The target is an acyl carrier protein from Sphingomonadales, or possibly one domain of it: MGRLSEAEVEDTVRAVLRDVLAISEDRMAAFGDETELFGALPEFDSLAVAGVLTELEDRLGILIEDDEVDGDMLATFGALTRFAVARVGV

The starting binder is a nanobody, numbered sequentially along its chain: QVQLVETGGGLVQAGGSLRLSCAASGSTSSIILMGWFRQAPGKEREFVATILRKDGFTYYADSVKGRFTISRDNGKNMVYLQMHSLKPEDTAIYYCAANTLRGGSSGDSSRYWGQGTQVTVSS

Predicted complex (target, then binder):
Amino acid sequence: MGRLSEAEVEDTVRAVLRDVLAISEDRMAAFGDETELFGALPEFDSLAVAGVLTELEDRLGILIEDDEVDGDMLATFGALTRFAVARVGV
Amino acid sequence: QVQLVETGGGLVQAGGSLRLSCAASGSTSSIILMGWFRQAPGKEREFVATILRKDGFTYYADSVKGRFTISRDNGKNMVYLQMHSLKPEDTAIYYCAANTLRGGSSGDSSRYWGQGTQVTVSS
């Protein structure tokens, strides 16, 4: 009963991006699997990476190891969500 | 604790090239990305380039794309900025920066800066 669904994890990732990056609700609603993030989204710059990831840890109750942070997991909204889903399921 | 030391700055003619180096020491295994920023007189510090530690993904400011290349040597904890086609507008103090995923428990910063190295491009 304590497991988050994939939809609940996705909702949390969306909320973290909205809150940390100060992106409007309208823009966040348009994010999908292929929406590019790090390297493409101006708000998601090198200064924001640590803030987004630590907030995900806090809200999802997961741990992200330093050596897990790469361009693949930061590339798109879908990639970041799948990364988070994989850690919540453990 | 991470310490960063830049080298390679200097005076160069417009159109010339220069390579900056940044040596990281201390808790370097905790670094998730490194990069370069610059600050011209009277202007705010601006982003130049970033490279991720694990896979080497790179990202550049539009003003330097095609002219600057960031690279790394993780074995030596070094990051480089190769600059080509330099313009007077590139004149600035260049700062190496590194981020860790987590700051220290007492509110330590998760971002570290070097002391900067001056790059001057004459016309």
């Amino acid at each position: 009963m304590g497991r988050l669904s994939e939809a609940e994890v996705e909702d949390t990732v969306r909320a973290v991006l909205r809150d940390v990056l100060a992106i409007s609700e309208d823009r966040m609603a348009a994010f999908g699997d292929e929406t590019e993030l790090f390297g493409a989204l101006p708000e998601f710059d090198s200064l924001a990476v640590a803030g987004v990831l630590t907030e995900l840890e806090d809200r999802l109750g997961i741990l992200i190891e330093d050596d897990e942070v790469d361009g693949d997991m930061l590339a798109t909204f879908g990639a970041l969500t799948r990364f988070a889903v994989a850690r919540v399921g453990v | 604790q991470v310490q960063l030391v830049e080298t390679g700055g200097g005076l160069v003619q417009a159109g010339g090239s220069l390579r900056l180096s940044c040596a990281a020491s201390g808790s370097t295994s905790s670094i998730i990305l490194m990069g370069w920023f610059r600050q011209a007189p009277g202007k705010e510090r601006e982003f130049v380039a970033t490279i991720l530690r694990k896979d080497g993904f790179t990202y550049y400011a539009d003003s330097v794309k095609g002219r600057f290349t960031i690279s790394r040597d993780n074995g030596k904890n070094m990051v480089y900025l190769q600059m080509h086609s330099l313009k007077p507008e590139d004149t600035a103090i260049y700062y190496c920066a590194a981020n860790t995923l987590r700051g220290g428990s007492s509110g330590d910063s998760s971002r570290y800066w070097g002391q900067g190295t001056q790059v001057t491009v004459s016309s």

Nothing here was measured; every structure and outcome is a computed prediction.

Should we expect the binder edit D55N to boost binding? No, a steep decline is predicted. In CDR2, D55 rests against the target's D70 and hydrogen-bonds to the backbone of G71. Removing a negative charge beside another looks helpful, yet the asparagine variant cannot be placed reliably on the target. Perhaps the backbone bond needs aspartate's stronger acceptor. The starting design remains the baseline.

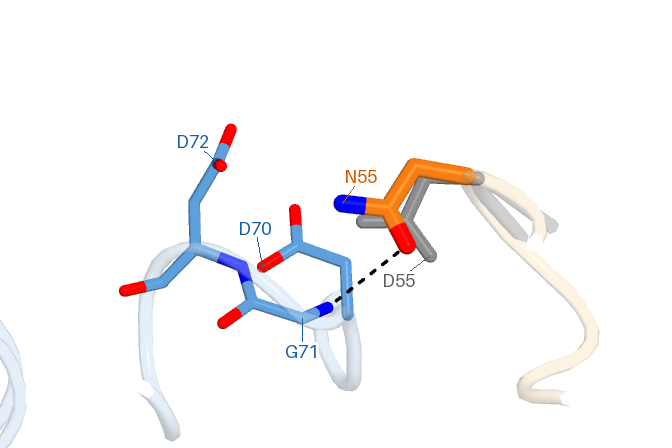
D55N near the target's D70, G71 and D72, with the old side chain gray, the new one orange and target residues blue. Only one of the repeated predictions is pictured each time, with dashes for its possible hydrogen bonds; the text follows the consensus of the predictions, so the two can differ.

Does T50Q+Y59L strengthen predicted binding? No, it gets weaker. At binder position 50, threonine lies against the target's S46, whereas glutamine hydrogen-bonds to it and reaches F38. In CDR2, leucine 59 keeps tyrosine's contact with the target's G39 and also meets F38. The added contacts do not explain the decline, and neither edit can be blamed alone. Both are dropped.

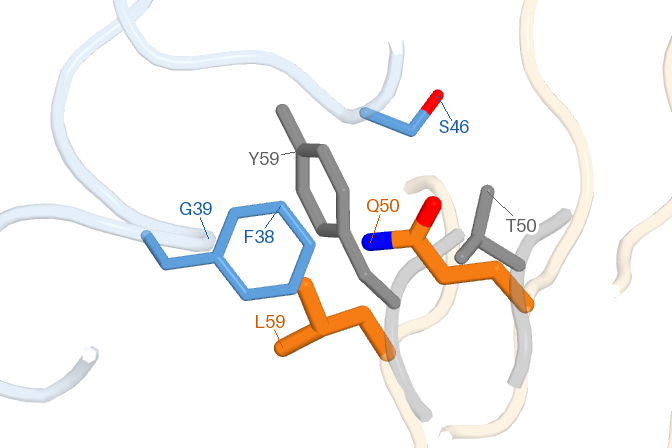
T50Q+Y59L with the target's F38, G39 and S46.

Is predicted binding better after Y59E, or not? Not better; it is about the same. Glutamate still covers the target's G39 and adds F38, while the binder's R111 gains a hydrogen bond to the backbone of the target's S46. This loop contact apparently does not require an aromatic ring. The baseline keeps Y59.

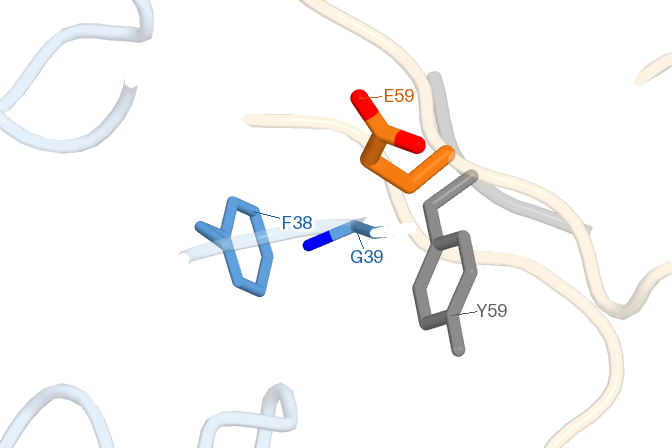
Y59E beside the target's F38 and G39.

True or false: the L101P variant is predicted to bind less tightly than the baseline. True, and by a wide margin. L101, in CDR3, sits against the target's hydrophobic L53 and I64. With proline, no dependable complex emerges. Proline has less reach and restricts the backbone, either of which could spoil that fit, so leucine stays.

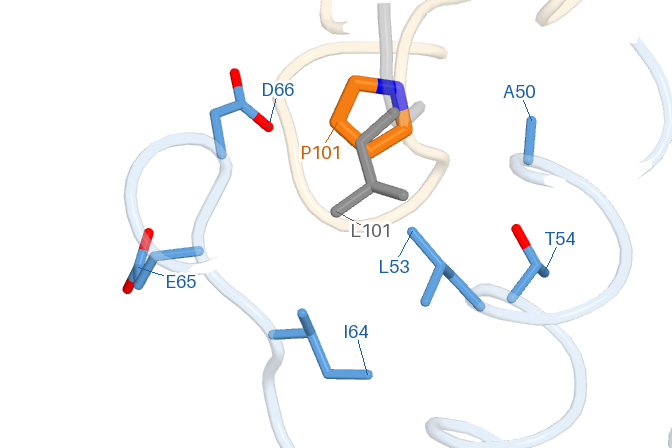
L101P among target residues including L53, T54, I64 and D66.

Should we expect R102T to improve binding? No, expect a decline. R102 in CDR3 forms salt bridges with the target's E57 and D66 and hydrogen-bonds to the backbone of I64. Threonine is short and uncharged, and the variant's placement becomes uncertain. This acidic patch probably needs a long, positive side chain, and arginine is retained.

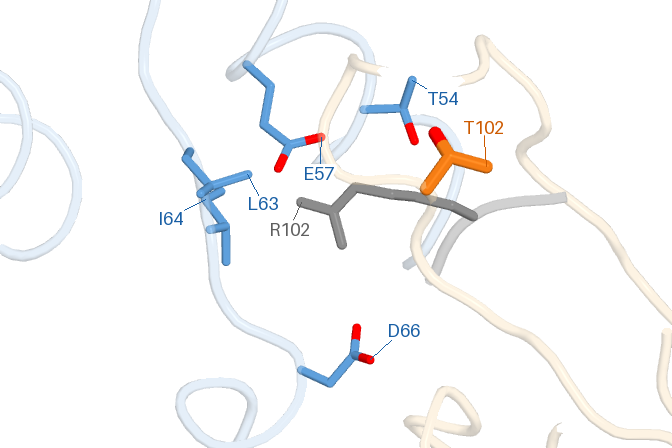
R102T with target residues including E57, I64 and D66.

Does S110I strengthen the modelled binding? No, it stays about the same. Neither serine nor isoleucine at this CDR3 position makes lasting contact with the target, although the neighboring R111 picks up a hydrogen bond to the backbone of the target's S46. The extra hydrophobic bulk seems to go unused, and the edit is left behind.

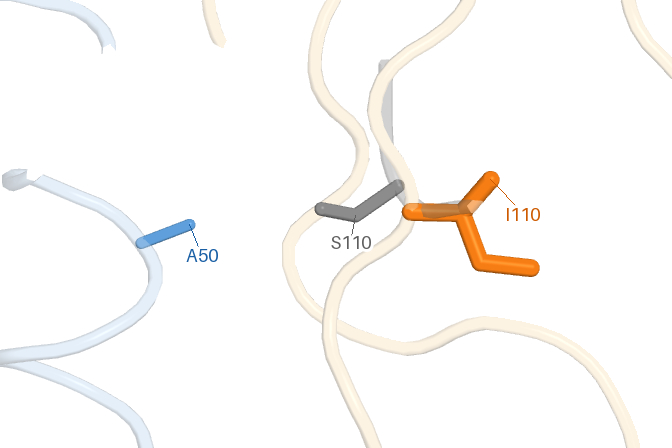
S110I near the target's A50.

Is computed binding better after T50Y+L101Q, or not? It is far worse. The binder trades the small threonine against the target's S46 for a bulky ring, and the leucine against L53 and I64 for a polar amide. No convincing binding arrangement results. Crowding or lost hydrophobic packing could be responsible, but the pair cannot be separated, and neither edit is kept.

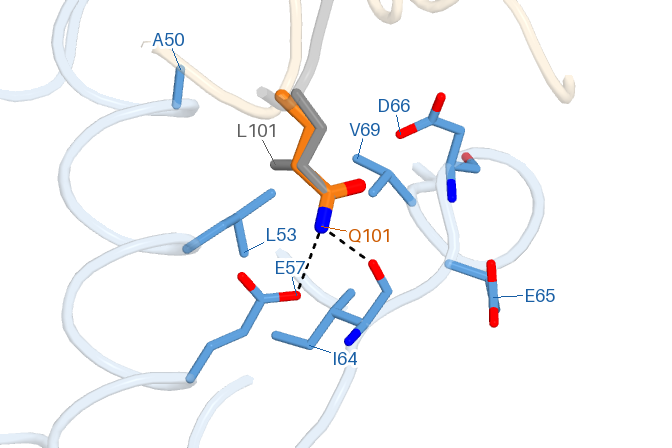
L101Q among target residues including L53, I64 and D66.

True or false: the S30H variant is expected to bind less tightly than the baseline. False; the two are predicted to be roughly equal. S30 in CDR1 only grazes the target's D66, while histidine hydrogen-bonds to it. A bond at the edge of an interface may do little more than replace one to water. The baseline is unchanged.

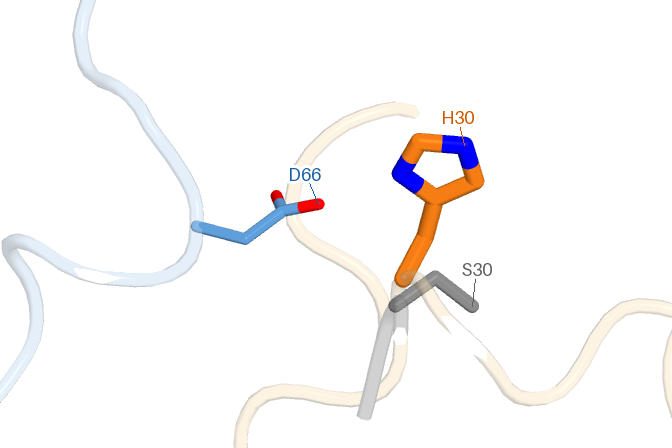
S30H beside the target's D66.

Should we expect a boost in binding from L52W+L101A? No, a decline is predicted. L52 in CDR2 contacts the target's F38 and D70, and tryptophan extends that to V49, V69, G71 and L74. Alanine 101, however, merely brushes A50, L53 and D66, and leucine's contact with I64 is gone.

Other contacts shift too. The binder's L33 and T50 gain the target's F38 and lose V49 and S46 respectively, I32 leaves D66, and D55 bonds to the backbone of D72. Lost packing at 101 may outweigh the broader tryptophan contact, but neither edit is tested alone. Both are discarded.

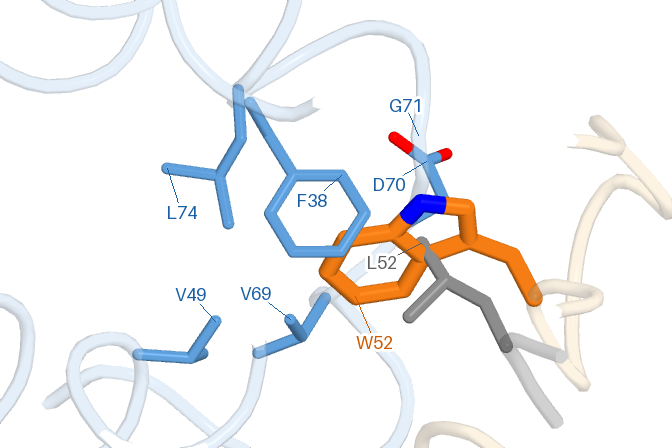
L52W with the target's F38, V49, V69, D70, G71 and L74.

Does Y59R+R102Y strengthen predicted binding? No, it becomes much weaker. The binder gains a positive charge where tyrosine met the target's G39 and loses the one that paired with E57 and D66, and the complex can no longer be modelled with confidence. Losing those salt bridges is a plausible cause, given R102T, though arginine 59 may contribute. The baseline stands.

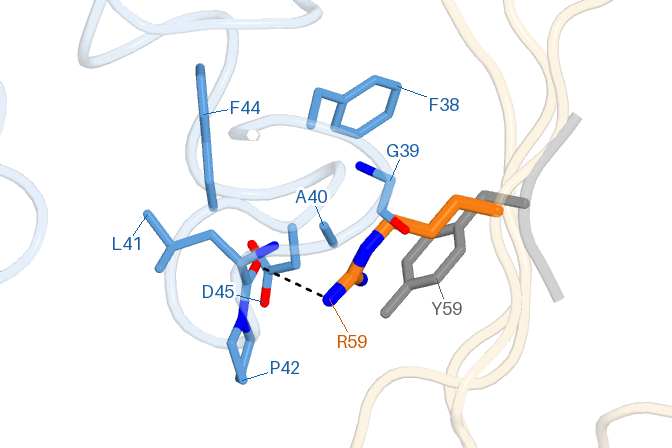
Y59R beside target residues including F38, G39 and D45.

Is predicted binding better after L52N, or not? It is much worse. Leucine lay against the target's F38 and D70, whereas the asparagine variant finds no well-defined position. The two side chains are similar in size, which suggests that nonpolar character matters here. L52 stays.

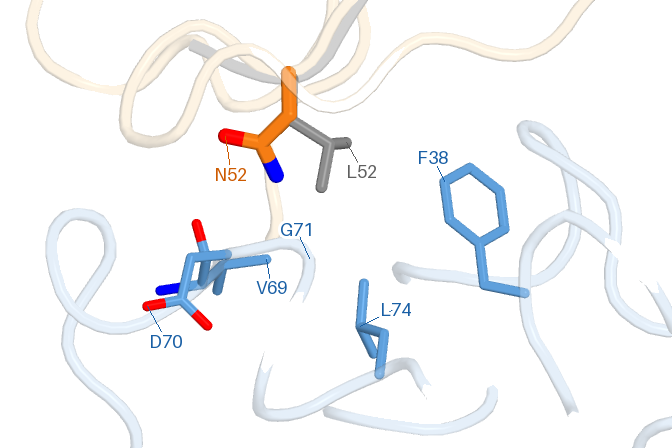
L52N, laid onto the earlier design's pose, with target residues including F38, V69 and D70.

True or false: the L33G variant is predicted to bind less tightly than the baseline. True. L33 in CDR1 covers the target's S46 and V49, and glycine has no side chain to do so. The binder's T50 gains contact with the target's F38, but that apparently cannot make up for the gap. The edit is not adopted.

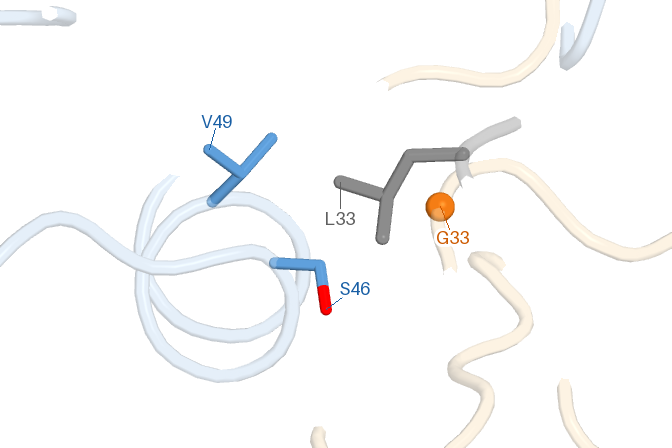
L33G with the target's S46 and V49.

Should we expect F57S+G104T to boost binding? Yes, a boost is predicted. F57 in CDR2 lay across the target's F38, G39 and G71, while serine just skims G71. Position 104 in CDR3 has no persistent target contact as either glycine or threonine. Elsewhere, the binder's L101 gains the target's D66 and L52 loses F38. These contacts do not account for the gain, and neither edit can be credited alone. This variant becomes the baseline.

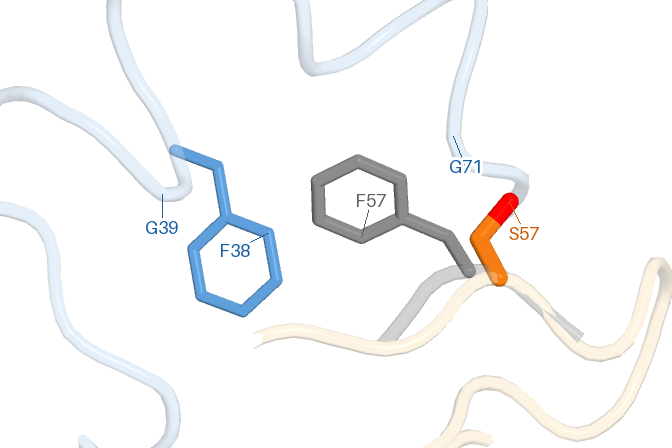
F57S near the target's F38, G39 and G71.

Does L101I strengthen computed binding? No, it weakens sharply. In the new baseline, L101 nestles against the target's L53, T54, I64 and D66. Isoleucine keeps L53 and I64, but loses D66 and swaps packing against T54 for a backbone hydrogen bond. The binder's T50 gains a hydrogen bond to the target's S46, L52 regains F38 and K54 reaches V69, all without rescuing the variant. Isoleucine is just as hydrophobic but branches closer to the backbone, so leucine's shape seems to matter. L101 is retained.

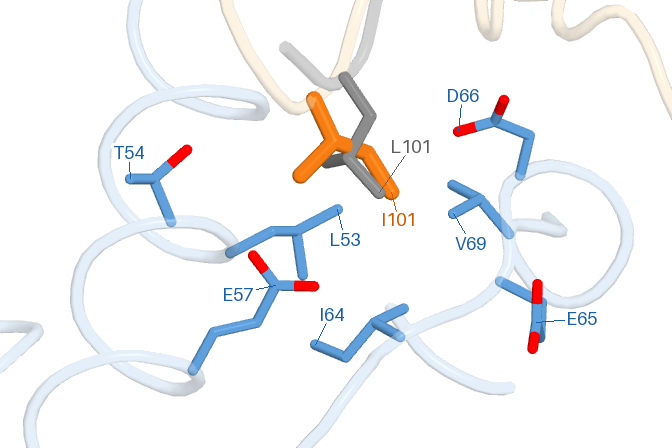
L101I among target residues including L53, T54, I64 and D66.

Is predicted binding better after S110T, or not? Better, yes. The binder's S110 now lightly touches the target's A50, and threonine settles against it. The added methyl group probably fills a small gap while preserving the hydroxyl. Isoleucine brought no gain here, though it was tried on the earlier baseline, so bulk alone may not be enough. S110T joins the baseline.

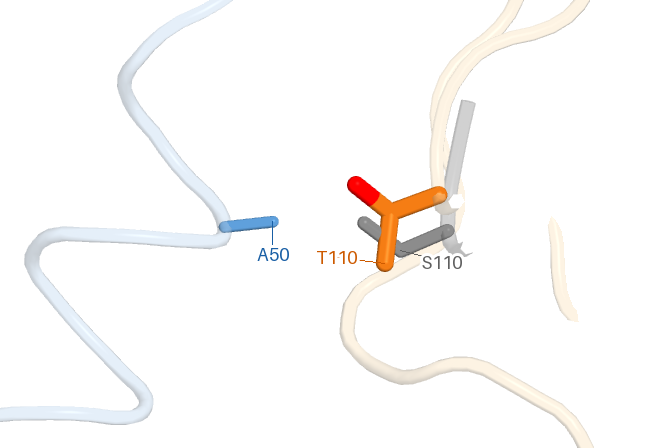
S110T beside the target's A50.

True or false: the S106G variant is expected to bind less tightly than the baseline. False; it is predicted to bind more tightly. Neither residue at this CDR3 position stays in contact with the target, so contacts offer no explanation. Glycine may let the loop adopt a more comfortable backbone shape. The edit is carried forward.

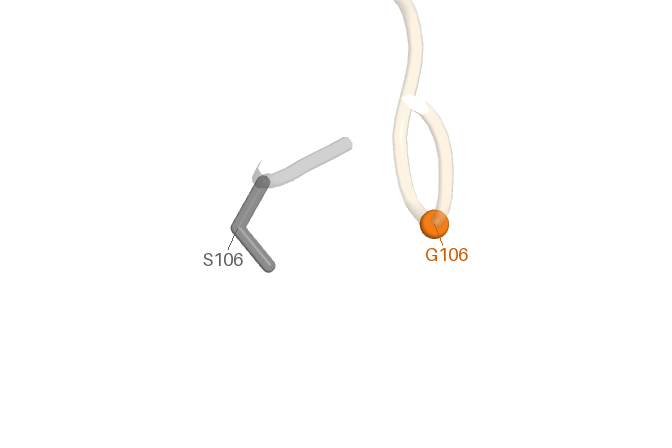
S106G, with the old binder laid onto the new pose and no target residue close enough to draw.

The best design overall carries F57S+G104T+S106G+S110T. It has a confidently modelled interface and is predicted to bind far better than the starting nanobody.

Its sequence is: QVQLVETGGGLVQAGGSLRLSCAASGSTSSIILMGWFRQAPGKEREFVATILRKDGSTYYADSVKGRFTISRDNGKNMVYLQMHSLKPEDTAIYYCAANTLRGTSGGDSTRYWGQGTQVTVSS

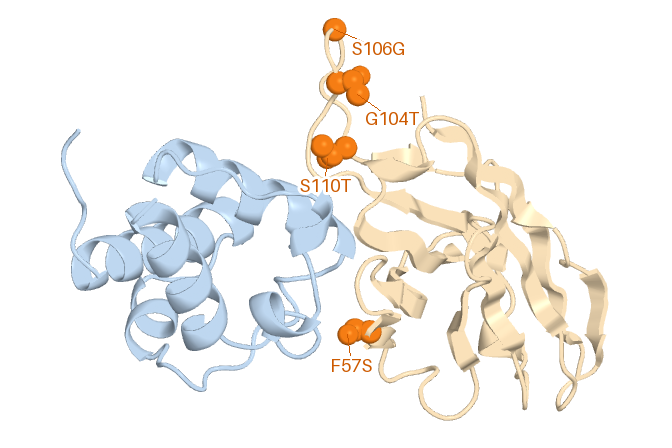
The whole final complex, with the target pale blue, the binder pale orange and side chains that differ from the start as orange spheres.

Against this target, the predictions favor closely fitted nonpolar side chains alongside a few well-placed charges. The binder does best with leucine at 101 against the target's L53, T54, I64 and D66, and arginine at 102 bridging E57 and D66. It also favors leucine at 33 over S46 and V49, a nonpolar residue at 52 beside D70, and aspartate at 55 bonded to the G71 backbone, despite the nearby negative charge. Threonine suits 110 against A50, and glycine suits 106. In the final model, the binder's I32 and K54 also lie along the target's stretch from D66 to D70, while R111 and the framework residues F37 and W113 gather around the target's L47.

The binder has more freedom at 30, which accepts histidine, at 59, which accepts glutamate, and at 57, where the ring proves dispensable alongside G104T. The predictions argue against reshaping L101, removing the charge of R102, putting asparagine at 52 or 55, or stripping the side chain from 33. Larger residues at 50 appear only in unfavorable pairs, so threonine is the cautious choice, and extra contacts alone are no reason to expect tighter binding.